# Reading an Interface: A Nanobody on a SgcJ/EcaC Family Oxidoreductase

The target is a SgcJ/EcaC family oxidoreductase from Sphingomonas; the sequence shown may be only one domain of it. The starting binder is a nanobody of 119 residues, a single antibody domain that reaches its target with three variable loops, CDR1, CDR2 and CDR3. Both chains are numbered sequentially from their first residue.

Target sequence: MIDRAAADALCAALTAAWNAGDGDAFAAVFSPQADFVNVLGHHACGRDEIAAGHRGIFESVYKGSRNRFSVQDLRDLGGLALMHVKASLDVAEGPMAGAHEALMSVIVDDRDGEPCIVALHNTFVREMPDLKRS

Starting nanobody: QVQLVESGGGLVQAGGSLRLSCAASGYTGGFGRMGWYRQAPGKERELVAGIYKSGILTYYADSVKGRFTISRDNAKNTVYLQMNSLKPEDTAVYYCAASKSSSSRDYYWGQGTQVTVSS

In silico complex, binder last:
């Protein structure tokens, strides 16, 4: 499996691509057939859909936003790696304005000698909704 | 038959710059990861910088971020380390390292090149 240096390199690449608003650079660290599930449960199938989706949000809801991806933990799955990645997102304006935290489960493969993300599942950190109000 | 040959080391004043080169031969498949390690007297060898085949993914130790830049020329099978704003604590033997994959268990190593930074 990958080491911590490789995991940090992946997060640095995602951070740089997000902060440049570059959806193609963001998708470049994913495998051609990677699965990406966003915070709304929308599933992008493959690198091209991941790129198109990120170009879209960088031109709209997340235009001009800043993000920072950091490795929280890294586990060996017998050839693949599982890492959890924290995202700290700052959105200047619009319906998502403010600071947001997200946690991602990320599967990484390095079988071709270069690490790439094969699956990513993203979740916003939220408080429990008040379900007992009458 | 894999050989890694470093060059570009030497003596430099603090604040100065050096560019290290490492030419790799004897492996037709290309290396997945190349990088630089260093070892100062009485200390353990430490990772300084790494770069993957595509050139997209790079790694730097915190102590060198913003001062050192790693790059790679796949046509020449060569990795470079541009070292700027050198400090006396950068004094070490610098080793080129290469591996077939991002797994770090099987490294090939160069013989090392001395970098000495005087105050």
């Amino acid at each position: 499996m990958i080491d911590r240096a490789a995991a940090d390199a992946l997060c640095a690449a995602l951070t740089a691509a997000w902060n440049a608003g570059d959806g193609d650079a963001f998708a470049a660290v994913f495998s051609p057939q990677a699965d990406f599930v966003n915070v709304l449960g929308h599933h992008a199938c493959g690198r091209d859909e991941i790129a198109a989706g990120h170009r879209g949000i960088f031109e709209s809801v997340y235009k001009g936003s800043r993000n920072r991806f950091s490795v929280q933990d890294l586990r060996d799955l017998g050839g693949l790696a599982l890492m959890h990645v924290k995202a700290s997102l700052d959105v200047a304006e619009g319906p998502m304005a403010g600071a947001h935290e997200a946690l991602m489960s990320v599967i990484v493969d390095d079988r071709d000698g270069e690490p790439c993300i094969v699956a990513l599942h993203n979740t916003f950190v939220r408080e429990m909704p008040d379900l007992k109000r009458s | 038959q894999v050989q890694l040959v470093e060059s570009g080391g030497g003596l430099v004043q603090a604040g100065g710059s050096l560019r290290l080169s490492c030419a790799a031969s004897g492996y037709t498949g290309g290396f997945g990861r190349m990088g630089w390690y260093r070892q100062a007297p009485g200390k353990e060898r430490e990772l300084v910088a790494g770069i993957y085949k595509s050139g997209i993914l790079t790694y730097y130790a915190d102590s060198v971020k913003g001062r050192f830049t790693i790059s790679r020329d796949n046509a020449k099978n060569t990795v470079y380390l541009q070292m700027n704003s050198l400090k006396p604590e950068d004094t070490a033997v610098y080793y080129c390292a290469a591996s077939k994959s991002s797994s770090s268990r099987d490294y090939y190593w160069g013989q090392g090149t001395q970098v000495t930074v005087s105050s």

Structures and outcomes here are all computed: nothing was tested at the bench, and whether any of these designs really binds is unknown.

In the starting model, the nanobody sits where the target's first helix meets an acidic loop. The helix offers small, greasy residues, Ala5, Ala6, Ala9, Leu10 and Ala13, with Ala28 and Val29 from another helical stretch nearby. The loop contributes Asp110, Gly113, Glu114 and Pro115, and Asp3 lies just ahead of the helix. CDR2 does most of the work. Its Tyr52 rests against Ala6, Glu114 and Pro115, Leu57 fills in against Ala9, Leu10 and Pro115, and Tyr59 covers Ala5. Ser54 hydrogen-bonds to Glu114 through both its backbone and its side chain. From CDR1, Arg33 forms a salt bridge with Asp3; from CDR3, Ser102 hydrogen-bonds to Asp110 and touches Pro115. This starting design is the first baseline. Whenever a design scores above the baseline, it takes over that role.

## CDR3 beside Asp110

The first design carries the substitution Ser103Tyr in CDR3. It scores far below the baseline, which stays as it is. Ser103 makes only slight contact with the target's Met1 and Asp110. With Tyr103 the model no longer settles on a reliable placement of the nanobody, so there are no new contacts to compare. A plausible reason is size: a large aromatic ring replaces one of the smallest side chains at a spot that may have little room to spare.

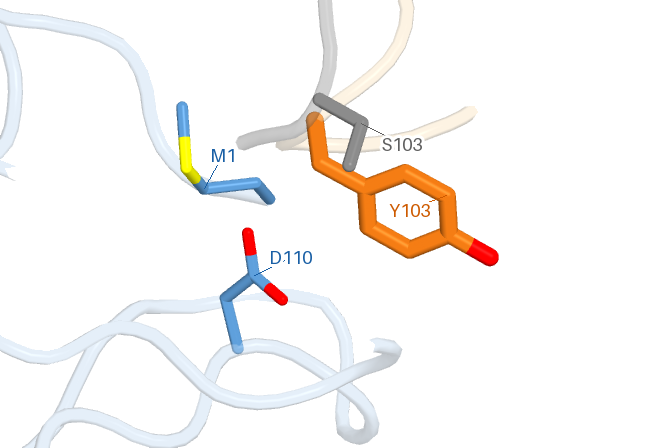
Ser103Tyr beside the target's Met1 and Asp110, with the old side chain in gray, the new one in orange and the target's residues in blue. Only one of the repeated predictions is pictured each time, with dashes for its possible hydrogen bonds; only those that persist from model to model count as bonds in the text.

## CDR2 along the helix and the acidic loop

At the far end of CDR2, the next design makes the substitution Tyr59Asn. It is expected to enhance affinity and becomes the baseline. Tyr59 lies against the target's Ala5; Asn59 instead hydrogen-bonds through its side chain to the backbone of Ala5. The binder's Tyr52 also gains a hydrogen bond to the backbone of Ala6, though it gives up its packing on Glu114, and Ser102 loses its hydrogen bond to Asp110. The likely benefit is that a polar side chain can use the exposed polar backbone of a helix that otherwise presents mostly alanine.

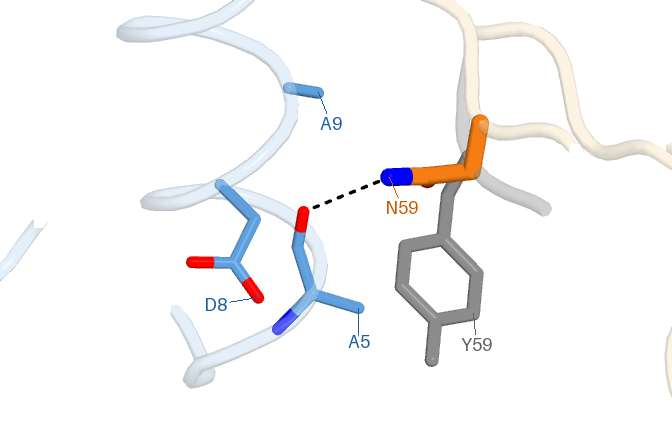
Tyr59Asn beside the target's Ala5, Asp8 and Ala9.

Lys53, in the middle of CDR2, faces the acidic loop, and the substitution here is Lys53Leu. By the score this design is far inferior, and Lys53 is retained. The lysine's recorded contact is a hydrogen bond from its backbone to the target's Glu114, while Leu53 leaves the model without a dependable pose. A backbone contact does not by itself require a lysine, so the more probable cost is charge: leucine removes a positive group from a neighborhood that holds Asp112 and Glu114.

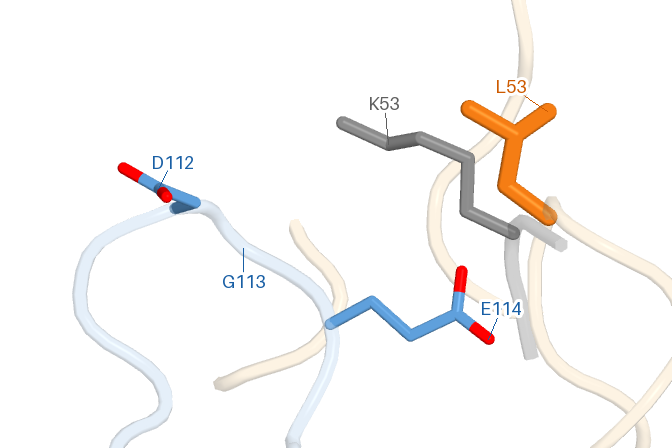
Lys53Leu beside the target's Asp112, Gly113 and Glu114.

Two substitutions arrive together in the following design, Thr58Ile in CDR2 and Ser104Ile in CDR3. The pair scores above the baseline and is carried forward as the new one. Position 58 only grazes the target's Ala9, before and after. Ser104 has no lasting contact, whereas Ile104 hydrogen-bonds to Asp3 through its backbone. Nearby, Ser102 regains a hydrogen bond to Asp110 and rests against it, while Ser103 loses its own hydrogen bond to the same residue. Greasier side chains may help at the edge of the contact, but the design cannot say which of the two matters.

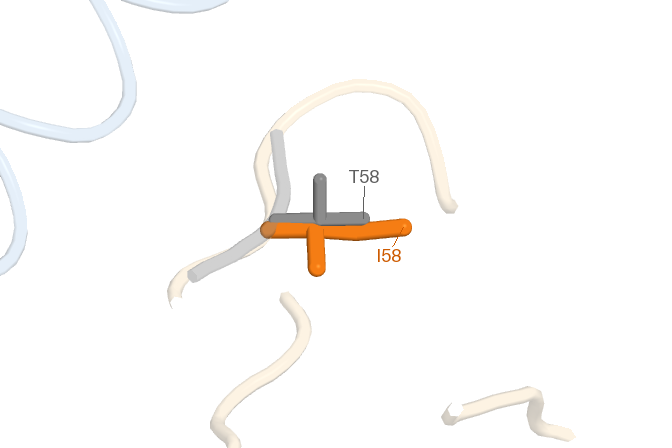
Thr58Ile in CDR2, with no target residue close enough to be drawn.

Ile56 belongs to the part of CDR2 that reaches toward the target's second helical stretch, and the substitution is Ile56Pro. This design is expected to reduce affinity severely, so the baseline does not change. Ile56 lightly touches Ala13, Ala28 and Val29. Once proline is in place, the modelled complex loses any trustworthy arrangement. Proline is still nonpolar, so lost greasiness is not the obvious explanation; its rigid ring may instead disturb the shape of a loop that holds several contacts at once.

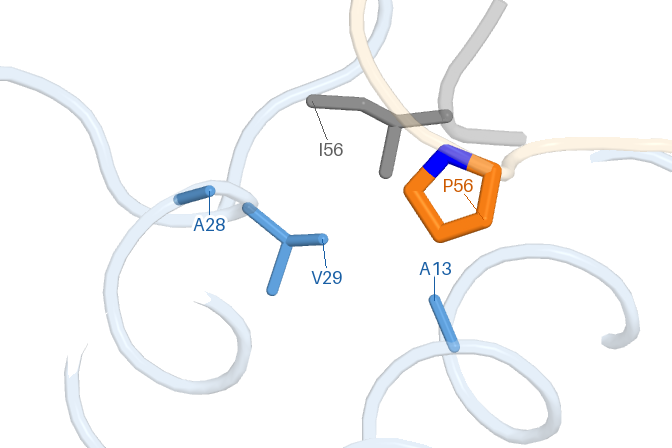
Ile56Pro beside the target's Ala13, Ala28 and Val29.

## CDR2 and CDR3 across the loop

The next design joins Ile58Val in CDR2 to Ser102Arg in CDR3. It ranks far below the baseline, and neither change is kept. Val58 grazes Ala9 just as Ile58 does. Ser102, by contrast, hydrogen-bonds to Asp110 and packs on Asp110, Gly113 and Pro115, while Arg102 has only a passing contact with Asp112. Arg33 picks up a salt bridge with Asp3 and Tyr52 returns to Glu114, though Tyr52 gives up its hydrogen bond to the backbone of Ala6. The long arginine may be too large for the place where serine nestles, although the pairing leaves the blame formally undivided.

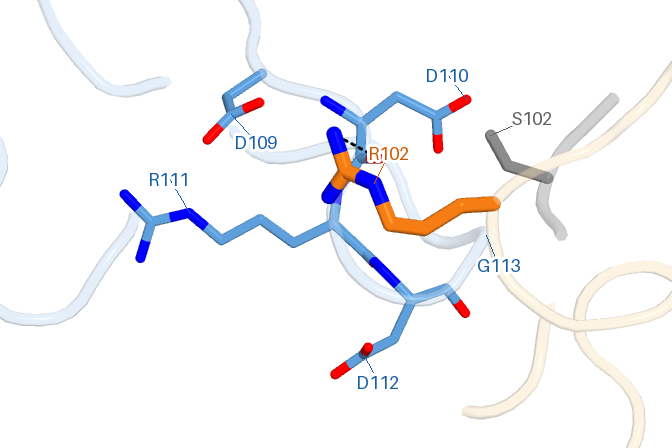
Ser102Arg beside the target's Asp109, Asp110, Arg111, Asp112 and Gly113, with the old binder laid onto the new pose.

## Position 59 against Ala5

Back at the end of CDR2, Asn59Asp exchanges a neutral side chain for a charged one of nearly the same size. The score hardly moves, and Asn59 remains in the baseline. Asn59 hydrogen-bonds to the backbone of Ala5 and packs on that residue; Asp59 merely brushes it. Meanwhile the binder's Lys53 forms a salt bridge with Asp112, and Ser102 no longer packs on Asp110. The new salt bridge may offset what is lost at Ala5, which would fit a result close to level.

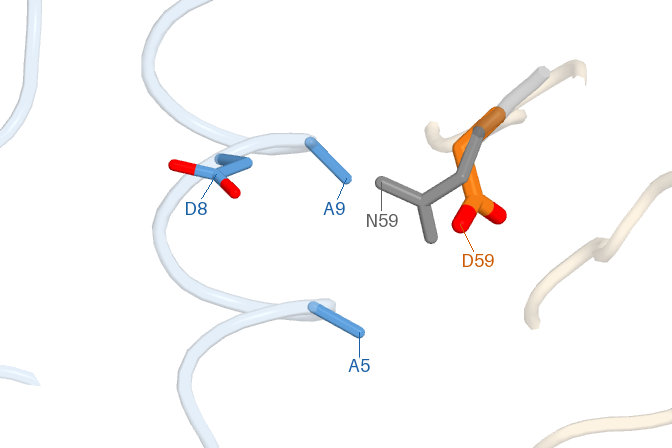
Asn59Asp beside the target's Ala5, Asp8 and Ala9.

The same position then receives Asn59Tyr, which restores the original residue in a binder that now has Ile58 and Ile104. This design is superior by the score and becomes the baseline. The hydrogen bond from Asn59 to the backbone of Ala5 disappears; in its place, Tyr59 packs on Ala5 and Asp8. Arg33 gains a salt bridge with Asp3, while Tyr52 loses its hydrogen bond to the backbone of Ala6 and Ser102 its packing on Gly113. The broad tyrosine probably covers more of the helix than asparagine can. Since asparagine was preferred before the two isoleucines came in, the better residue here seems to depend on its surroundings.

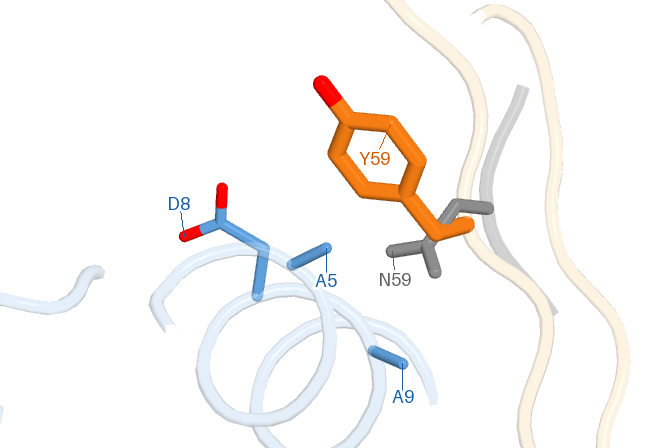
Asn59Tyr beside the target's Ala5, Asp8 and Ala9.

Tyr59Thr puts a small side chain at this same point. Its predicted affinity is much lower, and Tyr59 stays. Threonine still packs on Ala5 but loses the contact with Asp8. It has neither the broad ring of tyrosine nor the hydrogen bond to the backbone of Ala5 that asparagine made, which may explain the drop, although one lost contact seems a small cause for so large an effect.

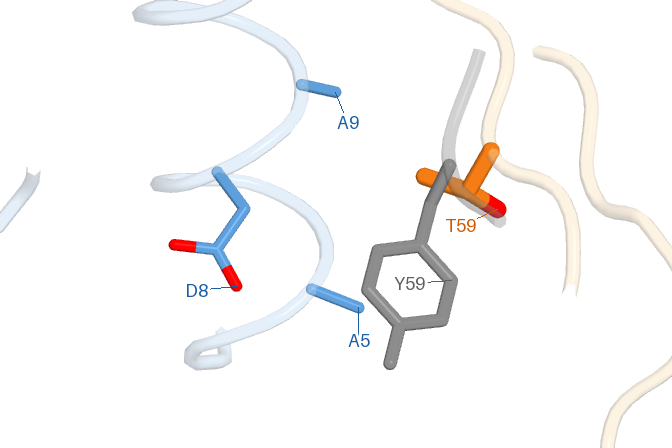
Tyr59Thr beside the target's Ala5, Asp8 and Ala9.

## The body of CDR2 and its neighbors in CDR3

Another paired design combines Ile56Ser and Ile58Pro. It falls far below the baseline, which is left untouched. Ile56 lightly touches Ala13, Ala28 and Val29, and Ile58 grazes Ala9; after the change, the model offers no binding arrangement worth trusting. Serine gives up greasy surface and proline stiffens the chain, so either could contribute, and the design does not separate them.

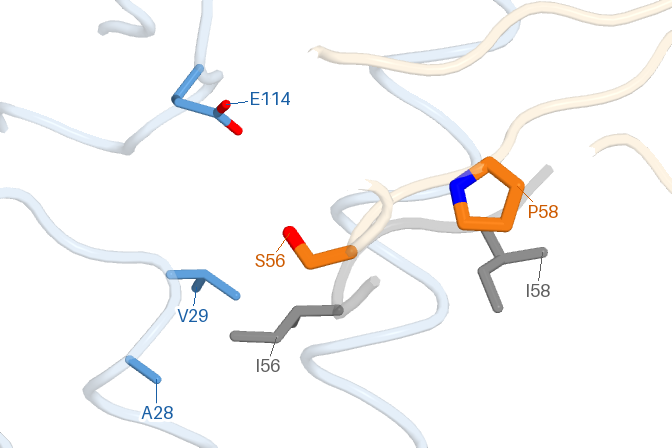
Ile56Ser and Ile58Pro beside the target's Ala28, Val29 and Glu114.

Tyr52 sits where helix and loop meet, and here the substitution is Tyr52Gln. The design is far inferior by the score, leaving Tyr52 in the baseline. The tyrosine packs on Ala6, Glu114 and Pro115, whereas with Gln52 the predicted complex has no well-defined pose. Glutamine is polar and lacks a ring, so it is probably a poor substitute against alanine and proline.

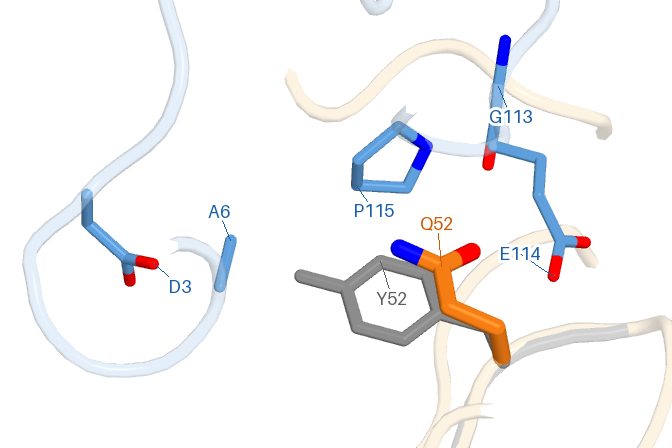
Tyr52Gln beside the target's Asp3, Ala6, Gly113, Glu114 and Pro115, with the variant laid onto the earlier design's pose.

In CDR3, Ser101Asp introduces a negative charge near the acidic loop. It scores level with the baseline, and Ser101 is kept. The serine only brushes Gly113; the aspartate brushes Gly113 and Asp112. With contact so light on both sides of the change, a muted response is unsurprising.

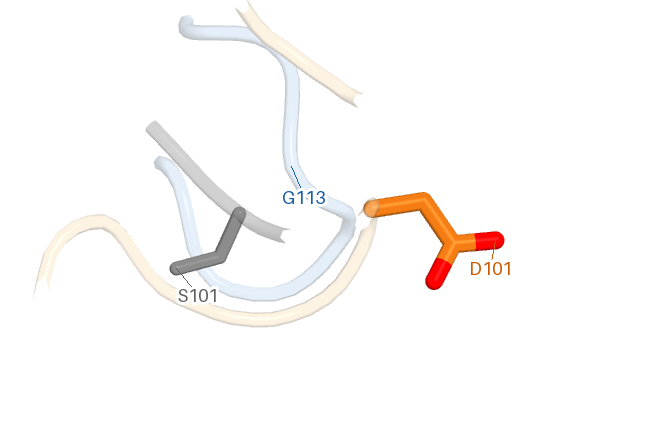
Ser101Asp beside the target's Gly113, with the old binder laid onto the new pose.

Ile104Tyr places an aromatic ring further along CDR3. The predicted affinity is essentially unchanged, so the baseline keeps Ile104. In this comparison the isoleucine has no steady contact with the target, while Tyr104 packs on Asp3. The contacts do not explain why this addition brings no gain.

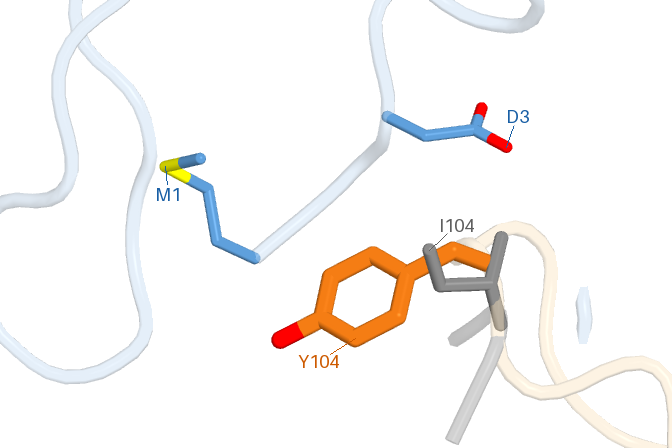
Ile104Tyr beside the target's Met1 and Asp3.

Position 52 is tested again with Tyr52Arg, which sets a positive charge near Glu114. This design is expected to reduce affinity by a wide margin and is not carried forward. Tyr52's packing on Ala6, Glu114 and Pro115 gives way to a model with no clear placement. Attraction to the glutamate evidently does not make up for the missing ring, perhaps because Ala6 and Pro115 offer arginine's charge nothing to pair with.

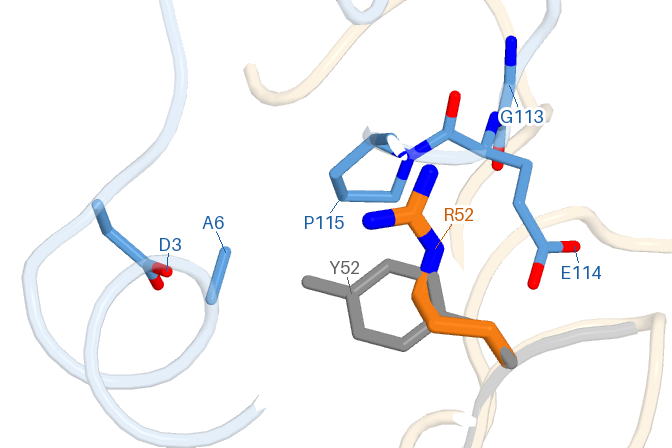
Tyr52Arg beside the target's Asp3, Ala6, Gly113, Glu114 and Pro115, with the variant laid onto the earlier design's pose.

Ser101Thr adds a little bulk to the CDR3 residue near Gly113. The outcome is again about even, and the serine remains. Both side chains make the same faint contact with Gly113, so a small increase in size appears to matter little here.

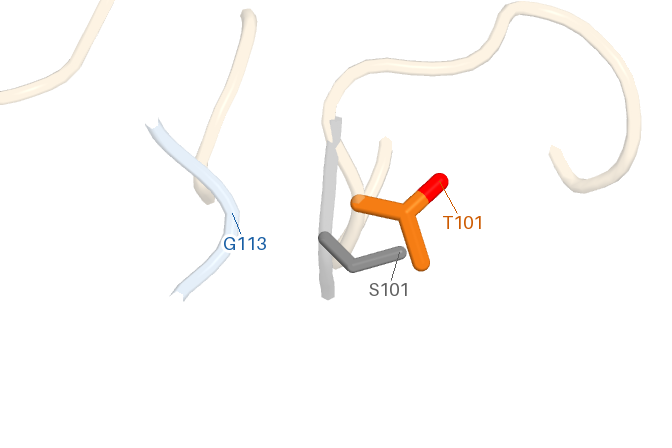
Ser101Thr beside the target's Gly113.

With Tyr52Phe, the ring at position 52 stays and only its hydroxyl group goes. The design scores above the baseline and replaces it. Phe52 packs on the same three residues as Tyr52: Ala6, Glu114 and Pro115. Around it, Tyr59 extends its packing to Ala9, and Ser102 again packs on Gly113. A less polar ring may suit the alanine and proline better, since the tyrosine's hydroxyl has no recorded hydrogen bond in this baseline.

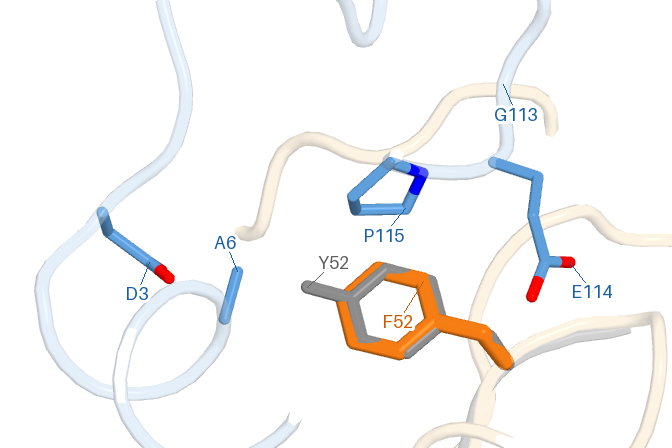
Tyr52Phe beside the target's Asp3, Ala6, Gly113, Glu114 and Pro115.

Ile104Val trims one carbon from the CDR3 side chain near Asp3. It is neither superior nor inferior by the score to any meaningful degree, and Ile104 stays. Both residues touch Asp3 only faintly, which fits the flat result.

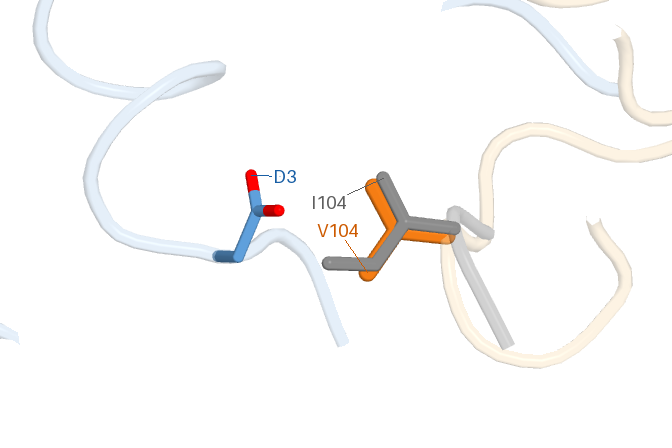
Ile104Val beside the target's Asp3.

## The assembled interface

The best design overall is therefore the one completed by Tyr52Phe. It differs from the starting nanobody by three substitutions, Tyr52Phe, Thr58Ile and Ser104Ile, with Tyr59 back in its original place. It scores far above the starting design, and its modelled interface is a confident one.

Final nanobody: QVQLVESGGGLVQAGGSLRLSCAASGYTGGFGRMGWYRQAPGKERELVAGIFKSGILIYYADSVKGRFTISRDNAKNTVYLQMNSLKPEDTAVYYCAASKSSSIRDYYWGQGTQVTVSS

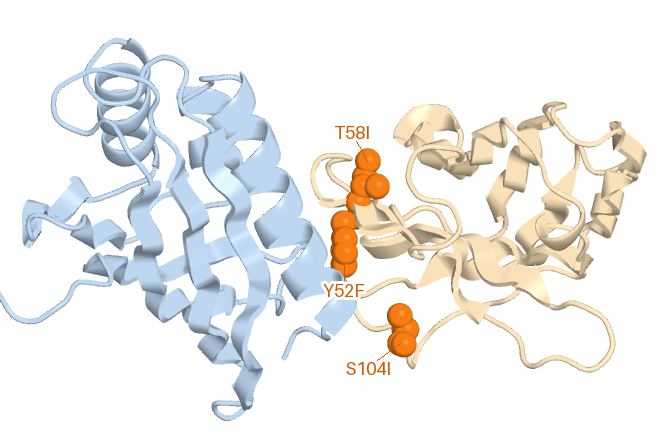
The whole final complex, with the target in pale blue, the binder in pale orange and the side chains that differ from the start as orange spheres.

## What this target wants from a binder

The predictions favor a binder that lays a greasy, partly aromatic CDR2 across the helix and meets the surrounding acids with a few well-placed polar groups. Position 52 is the clearest case. It needs an aromatic ring against Ala6 and Pro115, with phenylalanine preferred to tyrosine; glutamine and arginine are both heavily penalized. Position 59 also favors tyrosine in the final setting, while threonine is strongly disfavored. Asparagine did better than tyrosine in the starting binder, so this preference should be rechecked whenever the neighbors change.

Lysine is favored over leucine at position 53, consistent with a need for positive charge near Asp112 and Glu114. At position 56, isoleucine should stay and proline should be avoided; serine was tried only alongside Pro58, so its own effect is open. Isoleucine at 58 and at 104 entered together, and their separate contributions are unknown. Position 104 later tolerates valine or tyrosine with little change.

In CDR3, small residues look safest close to the acidic loop. Ser103 should not become tyrosine, and Ser102, which hydrogen-bonds to Asp110, is best left alone, although arginine there was tested only together with Val58. Position 101 is forgiving and offers little leverage. Arg33, Ser54 and Leu57 were never varied, but in the final model they pair with Asp3, hydrogen-bond to Glu114, and pack on Ala9, Leu10 and Pro115, respectively, which makes them sensible residues to preserve.